# Mutating a nanobody against an SMP domain-containing protein

The target was an SMP domain-containing protein from Hypocreomycetidae: MERDIPQKDELQARAMEGRPITQSEASTIAANESDMTGRGPIKGGTAATAQSIHDRQQHFLEKAGDIARKPIDEITKKDAAEVQSAEEHL

The starting nanobody, numbered sequentially along its chain: QVQLQESGGGLVQAGGSLRLSCTASGRTDSIYTMGWFRQAPGKDREFVAAIIWSVGYTDNAGSVKGRFTISRDNAKNTVYLQMNSLKPEDTAVYYCAANEGYYLKSASLYSYWGQGTQVTVSS

Folding the sequences together gives this model.
């Protein structure tokens, strides 16, 4: 019986819906894959996908937070473009 | 499992101001983005403003930029829409909405909706 690891398609659907994938979830998936393989996680597998989604979400939050903390007259066109780009990559 | 309750709507003369409130209850720890949408008679529902709860990042529709400000109260699970310089074109039912992700503008990605509050701006 396989362990309860979410499928890659399921993780991608969660990301398409904008739902968070936490670092704890990504690490749990990687640990489960390592247990199943007896080595490290599967390249290009579910754990790698979860980690990628989490990292993109964190990057967006960092850029959004940077702008939210700036006085409005200090927000540049580059700042706006960076947060827009990060949002599009979610 | 999340309930949203709007308040603050009403009748106001053009040029006036109004503040809408929306309080979230239930499983609010799952909410990452809250926003306001509006729908005028005979028109499609349109995005007004949204805020990402954790970082306070906001975005506004171009039609209300400079006049409307979305904000939040950390302690009360409440978002506000401050509406200044109101115009008759702002007349609509205003809906509070929330989602479990980081999408701000797309109504189809919002899972929770309030019942709506009427704002009427007279000339």
């Amino acid at each position: 019986m396989e362990r309860d690891i979410p499928q890659k398609d399921e993780l991608q659907a969660r990301a398409m819906e904008g739902r968070p994938i936490t670092q704890s979830e990504a690490s749990t998936i990687a640990a489960n894959e390592s247990d199943m393989t007896g080595r490290g996680p599967i390249k290009g597998g579910t754990a790698a996908t979860a980690q990628s989604i989490h990292d993109r979400q964190q990057h967006f939050l960092e850029k959004a937070g940077d702008i939210a903390r700036k006085p409005i007259d200090e927000i540049t066109k580059k700042d706006a473009a960076e947060v827009q780009s990060a949002e599009e990559h979610l | 499992q999340v309930q949203l309750q709007e308040s603050g709507g009403g009748l106001v003369q053009a040029g006036g101001s109004l503040r809408l409130s929306c309080t979230a209850s239930g499983r609010t720890d799952s909410i990452y983005t809250m926003g306001w949408f509006r729908q005028a008679p005979g028109k499609d529902r349109e995005f007004v403003a949204a805020i990402i709860w954790s970082v306070g990042y906001t975005d506004n529709a171009g039609s209300v930029k400079g006049r409307f400000t979305i904000s939040r109260d950390n302690a009360k699970n409440t978002v506000y829409l401050q509406m200044n310089s109101l115009k008759p074109e702002d007349t609509a039912v205003y809906y509070c909405a929330a989602n479990e992700g980081y999408y701000l503008k797309s109504a189809s990605l919002y899972s929770y909706w309030g019942q709506g509050t009427q704002v009427t701006v007279s000339s």

The binding verdicts rest on predicted interfaces, so structures and outcomes alike were computed, not measured.

## Phenylalanine in place of Ser54

The first candidate, with phenylalanine at binder position 54, was predicted to bind far worse than the starting design. This CDR2 serine had only grazed the target's Leu61, and the mutant had no reliable pose. A large ring may not have fitted there.

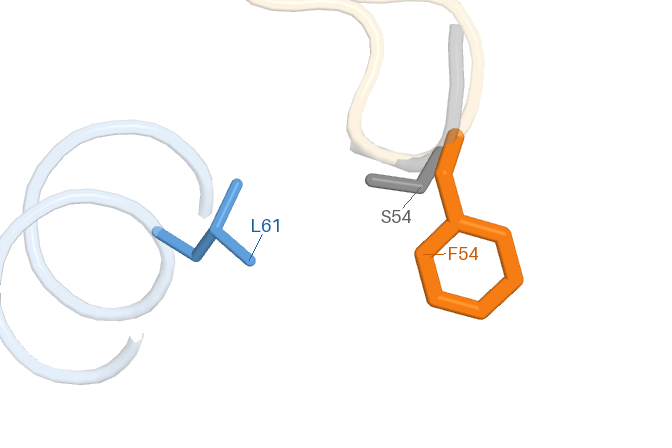
Phenylalanine in place of Ser54 near target Leu61, with the old side chain gray, the new one orange and target residues blue. The close-ups each come from a single predicted structure, whose polar contacts are dashed; the description keeps to bonds found in a majority of the models.

## Aspartate in place of Glu100

The computed binding call for aspartate at this CDR3 position was essentially no change. Both acids merely brushed the target's Gly18, Arg19 and Pro20 loop, so shortening the side chain apparently cost little. The starting sequence remained the working design.

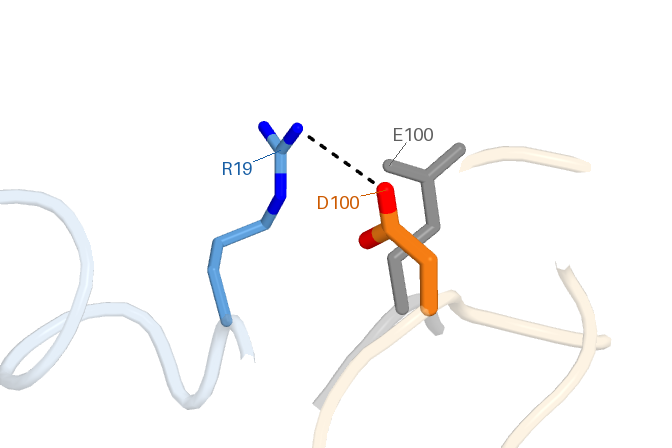
Aspartate in place of Glu100, beside target Arg19.

## Glutamate in place of Gly101 and Leu104, phenylalanine in place of Tyr103

With these three CDR3 mutations, the candidate was expected to bind far less strongly. Tyr103 had rested on target Gly18, while Gly101 skimmed that loop and Leu104 skimmed target Phe60 and Glu87. No trustworthy pose emerged. The added negative charges may have been unwelcome, but no mutation was isolated.

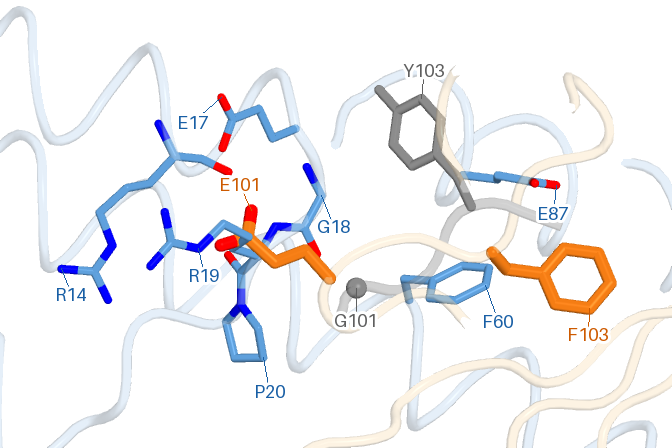
Phe103 and Glu101 laid onto the earlier pose, near target Glu17, Gly18 and Arg19.

## Glycine in place of Tyr57

The Gly57 candidate bound far worse in the prediction. The CDR2 tyrosine had covered Ala64, Ile67 and Val83, a nonpolar patch on the target's helices. Glycine has no side chain to bury against it, which plausibly explained why the complex could no longer be modelled confidently.

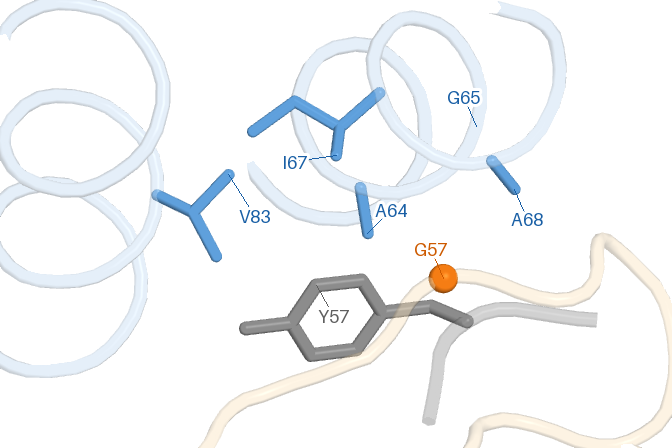
Glycine in place of Tyr57, near target Ala64, Ile67 and Val83.

## Arginine in place of Tyr32 and Glu100, phenylalanine in place of Tyr103

The predicted verdict on this trio was a large loss. Tyr32 in CDR1 had leaned on target Pro20, with Glu100 and Tyr103 beside the same loop. The candidate lacked a dependable pose, and the blame could not be divided among its mutations.

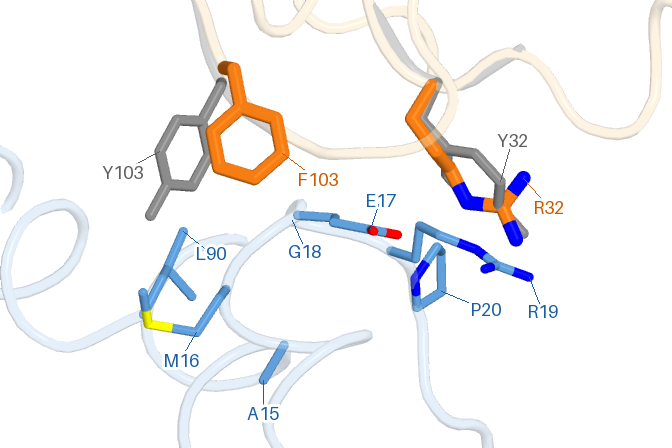
Phe103 and Arg32 laid onto the earlier pose, near target Gly18, Arg19 and Pro20.

## Serine in place of Gly101, histidine in place of Tyr102, phenylalanine in place of Tyr103

This CDR3 candidate was expected to bind about as strongly as the working design, and was not adopted. His102 kept the backbone hydrogen bond to target Gly18 but traded tyrosine's packing on target Pro20, Gln57, Phe60 and Leu61 for Gly18 and Leu90. Ser101 settled against Gly18, Phe103 extended to target Met16 and Glu17, and binder Tyr32 reached Leu61. Gains and losses may have cancelled.

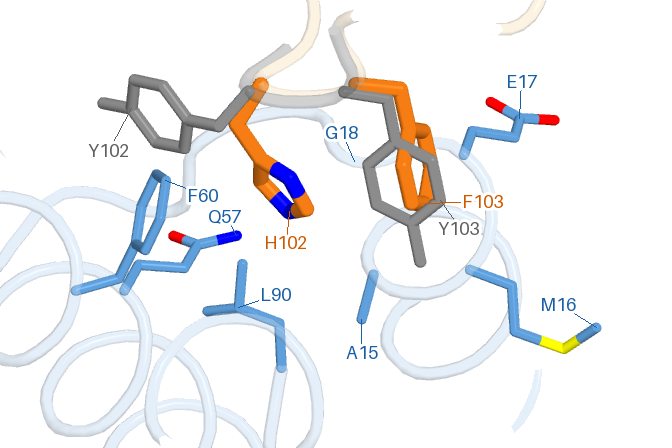
His102 and Phe103 in place of tyrosines, among target Met16, Gly18, Phe60 and Leu90.

## Phenylalanine in place of Tyr102

As modelled, the Phe102 candidate bound worse. Tyrosine had joined the target's Gly18 and Pro20 to its helical Gln57, Phe60 and Leu61, yet removing just the hydroxyl left the pose uncertain. The contacts did not explain this, since the hydrogen bond to Gly18 came from the backbone.

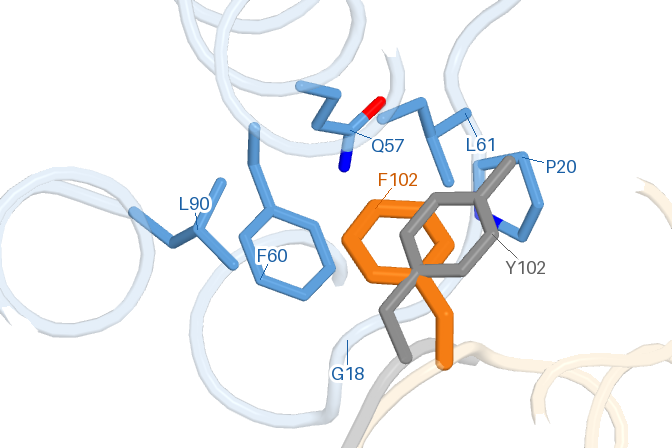
Phenylalanine in place of Tyr102, near target Pro20, Gln57, Phe60 and Leu61.

## Tyrosine in place of Ser54

The computed call for Tyr54 was a large loss. Serine's faint contact with target Leu61 gave way to a complex with no credible pose. Two aromatic residues had now fared alike here, suggesting that bulk was the difficulty.

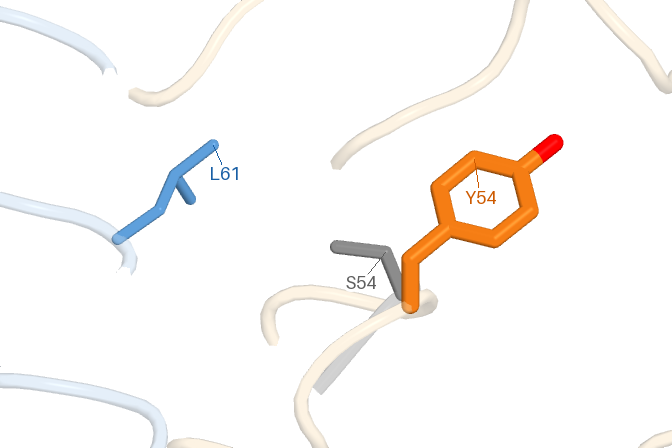
Tyrosine in place of Ser54, beside target Leu61.

## Arginine in place of Tyr57

The Arg57 candidate was predicted to bind far less strongly, and no pose could be trusted. Arginine is long, but its charged tip was probably a poor substitute for a ring against target Ala64, Ile67 and Val83. Together with the glycine result, this suggested a need for broad, uncharged coverage.

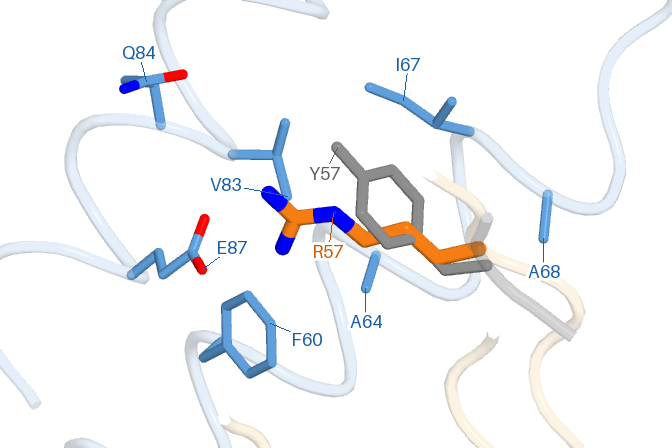
Arginine in place of Tyr57, laid onto the earlier pose near target Ala64, Ile67 and Val83.

## Tyrosine in place of Ile52

With Tyr52, modelled binding was far worse. The CDR2 isoleucine had sat against target Phe60, a nonpolar pairing, whereas the mutant could not be placed with confidence. The longer, rigid ring may have crowded the helix. The working design was still the starting sequence.

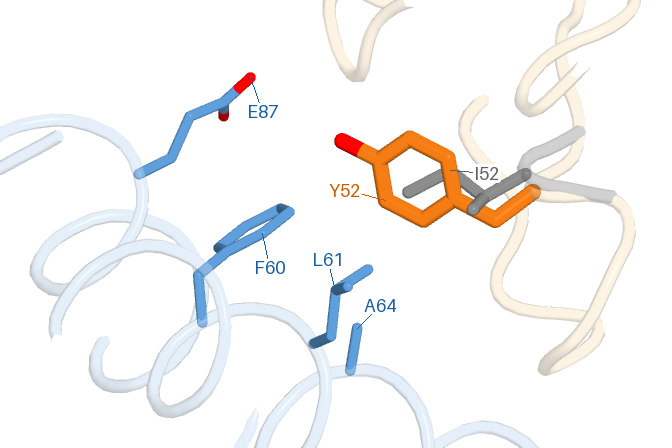
Tyrosine in place of Ile52, near target Phe60 and Leu61.

## Arginine in place of Glu100

The predicted call for Arg100 alone was a gain, and it entered the working design. Glutamate had hardly touched target Arg19, while arginine packed against it despite their like charges. Arginines can stack their flat guanidinium groups, so added contact may have outweighed repulsion. The earlier trio's loss therefore seemed not to stem from Arg100 alone.

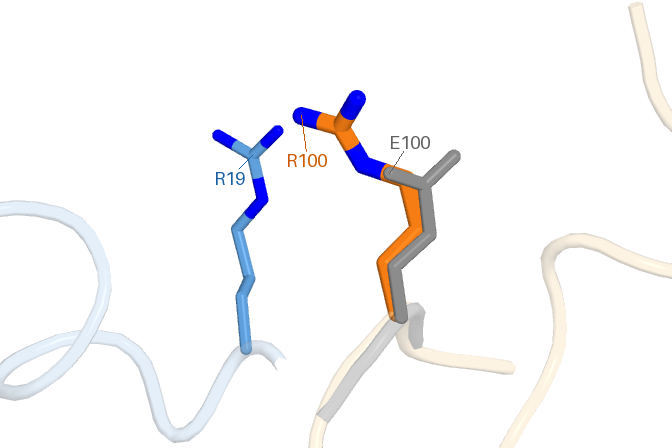
Arginine in place of Glu100, beside target Arg19.

## Methionine in place of Tyr102

The Met102 candidate was expected to bind more strongly and became the working design. Methionine kept the backbone hydrogen bond to target Gly18 and the packing on Pro20, Gln57, Phe60 and Leu61, and added packing on Gly18 and Leu90. Binder Ile52 also reached target Leu61, and binder Tyr103 reached target Glu87. A flexible nonpolar chain perhaps fitted this site better than the rings tried.

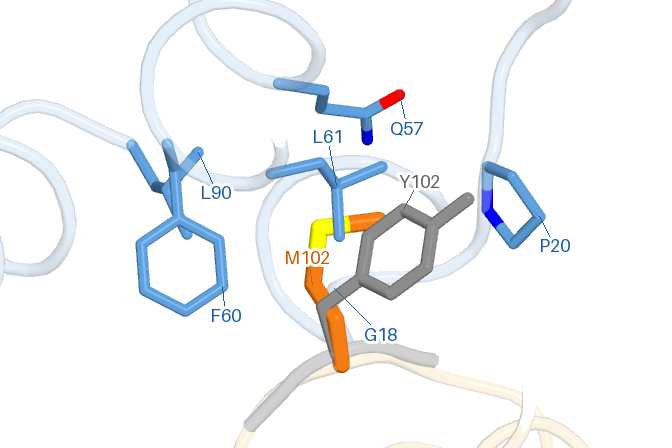
Methionine in place of Tyr102, among target Gly18, Pro20, Phe60, Leu61 and Leu90.

## Asparagine in place of Tyr32, alanine in place of Gly101, histidine in place of Tyr103

This combination was predicted to bind far worse and yielded no reliable pose. By then Tyr32 lay on target Pro20 and Leu61, Tyr103 spanned target Glu17, Gly18, Glu87 and Leu90, and Gly101 only bordered the loop. Smaller, more polar residues may have weakened the tyrosines' packing, though alanine could also have contributed.

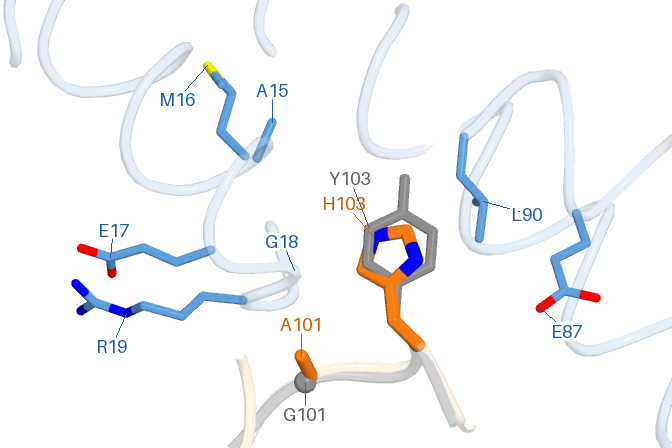
His103 and Ala101 in place of tyrosine and glycine, near target Glu17, Gly18 and Leu90.

## Valine in place of Tyr32, phenylalanine in place of Tyr103, lysine in place of Ser106

The computed call for these three mutations was a gain, and all were carried forward. Val32 kept target Pro20 but gave up Leu61. Phe103 retained tyrosine's contacts and added target Met16, while binder Val55 picked up target Ala64. Neither serine nor lysine at 106 in CDR3 touched the target consistently. Wider nonpolar packing may have helped, but no single mutation could be credited.

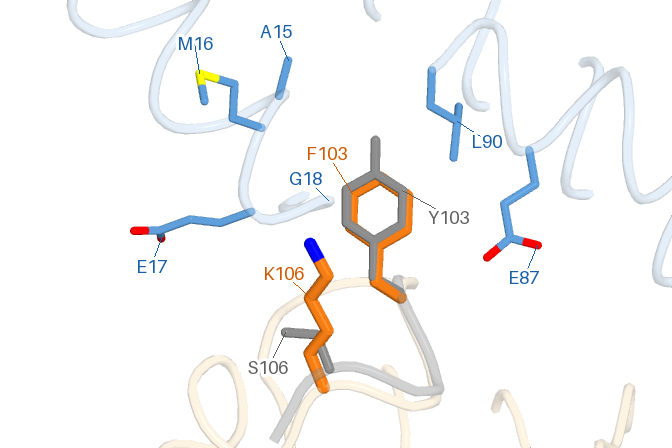
Phe103 and Lys106 in place of tyrosine and serine, with target Met16, Glu17, Gly18 and Leu90.

## Glutamate in place of Gly56, leucine in place of Phe103, phenylalanine in place of Leu109

This candidate was expected to bind far less strongly. Leu103 held target Glu17 and Gly18 but lost Met16, Glu87 and Leu90. Phe109 in CDR3 gave up leucine's packing on Glu17 and only brushed Met16. Glu56 in CDR2, like glycine, scarcely met target Ala68, and neighboring Tyr57 lost target Ile67. The combined loss of packing was the likely cause.

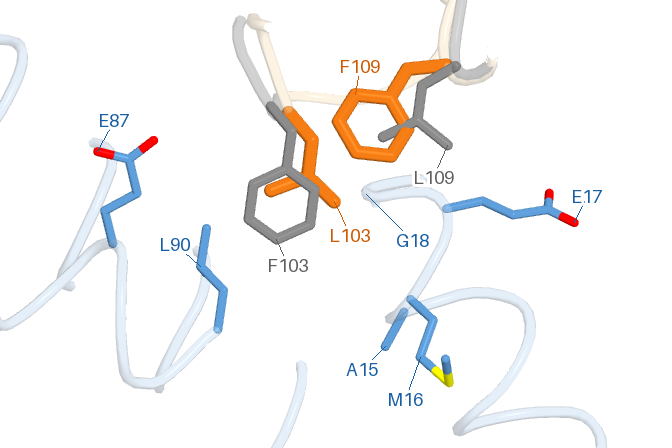
Leu103 and Phe109 in place of phenylalanine and leucine, with target Met16, Glu17, Gly18 and Leu90.

## Arginine in place of Ile52, tyrosine in place of Ser54, glutamine in place of Arg100

These mutations together made predicted binding far worse and left the pose unresolved. They replaced Ile52 against target Phe60 and Leu61, the small serine beside Leu61, and the arginine against target Arg19. Tyr54 had been costly alone, so the effects of the other two remained unknown.

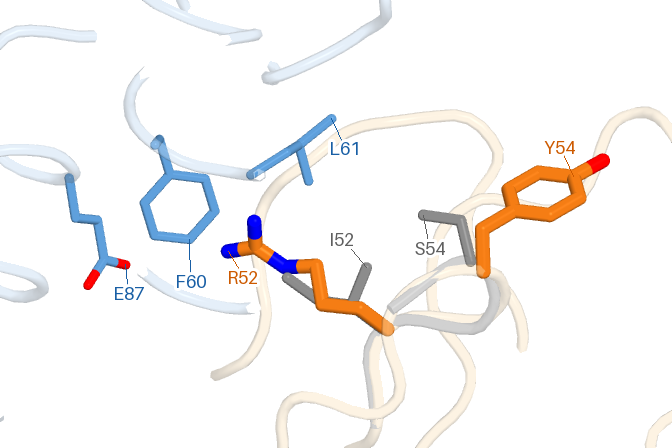
Arg52 and Tyr54 laid onto the earlier pose, near target Phe60, Leu61 and Glu87.

## Isoleucine in place of Leu109

The modelled call for Ile109 was a loss. Leucine had rested against target Glu17, whereas its isomer made no steady contact with the target. Branching closer to the backbone may have denied it the necessary reach.

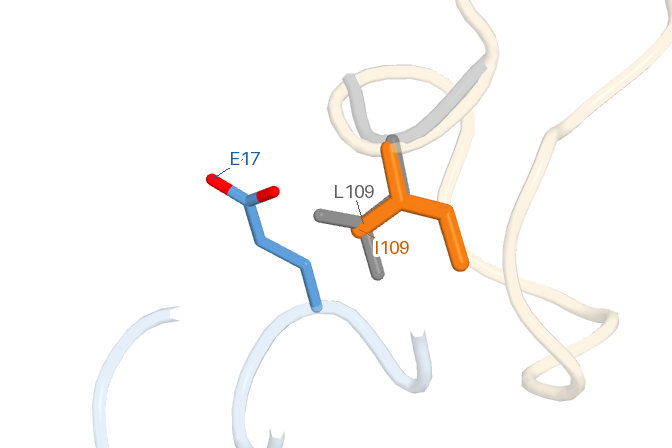
Isoleucine in place of Leu109, near target Glu17.

## The final design and what the target favored

The best design carried Val32, Arg100, Met102, Phe103 and Lys106. It had a confidently modelled interface and was predicted to bind far better than the starting nanobody.

Its sequence was: QVQLQESGGGLVQAGGSLRLSCTASGRTDSIVTMGWFRQAPGKDREFVAAIIWSVGYTDNAGSVKGRFTISRDNAKNTVYLQMNSLKPEDTAVYYCAANRGMFLKKASLYSYWGQGTQVTVSS

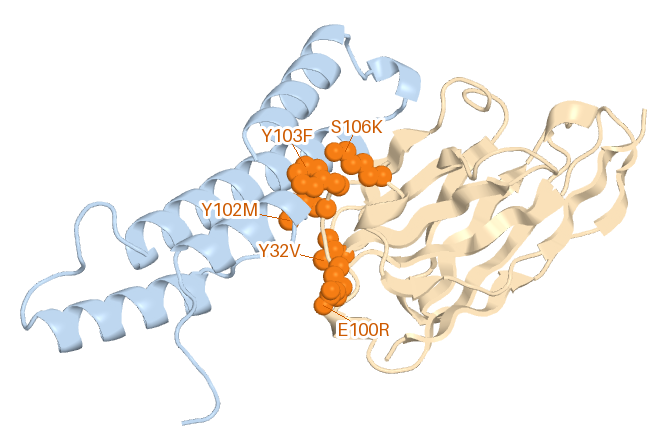
The final complex, with the target pale blue, the binder pale orange and the mutated side chains as orange spheres.

The predictions favored largely nonpolar packing across the target's Gly18 loop and nearby helices. At binder position 102, they preferred flexible methionine, bridging target Pro20, Phe60, Leu61 and Leu90 while its backbone bonded to Gly18. Beside it, they favored arginine at 100 against target Arg19 and leucine at 109 against target Glu17. An aromatic ring at 103 and valine at 32, against target Pro20, also appeared suitable, although both positions were changed only in combinations.

In CDR2, the models favored keeping aliphatic Ile52 on target Phe60 and Leu61, a small residue at 54, and the ring of Tyr57 over target Ala64, Ile67 and Val83. Binder Val55 covered target Ala64 and Gly65 but was never varied. The predictions argued against tyrosine at 52, aromatic bulk at 54, glycine or arginine at 57, phenylalanine at 102 and isoleucine at 109.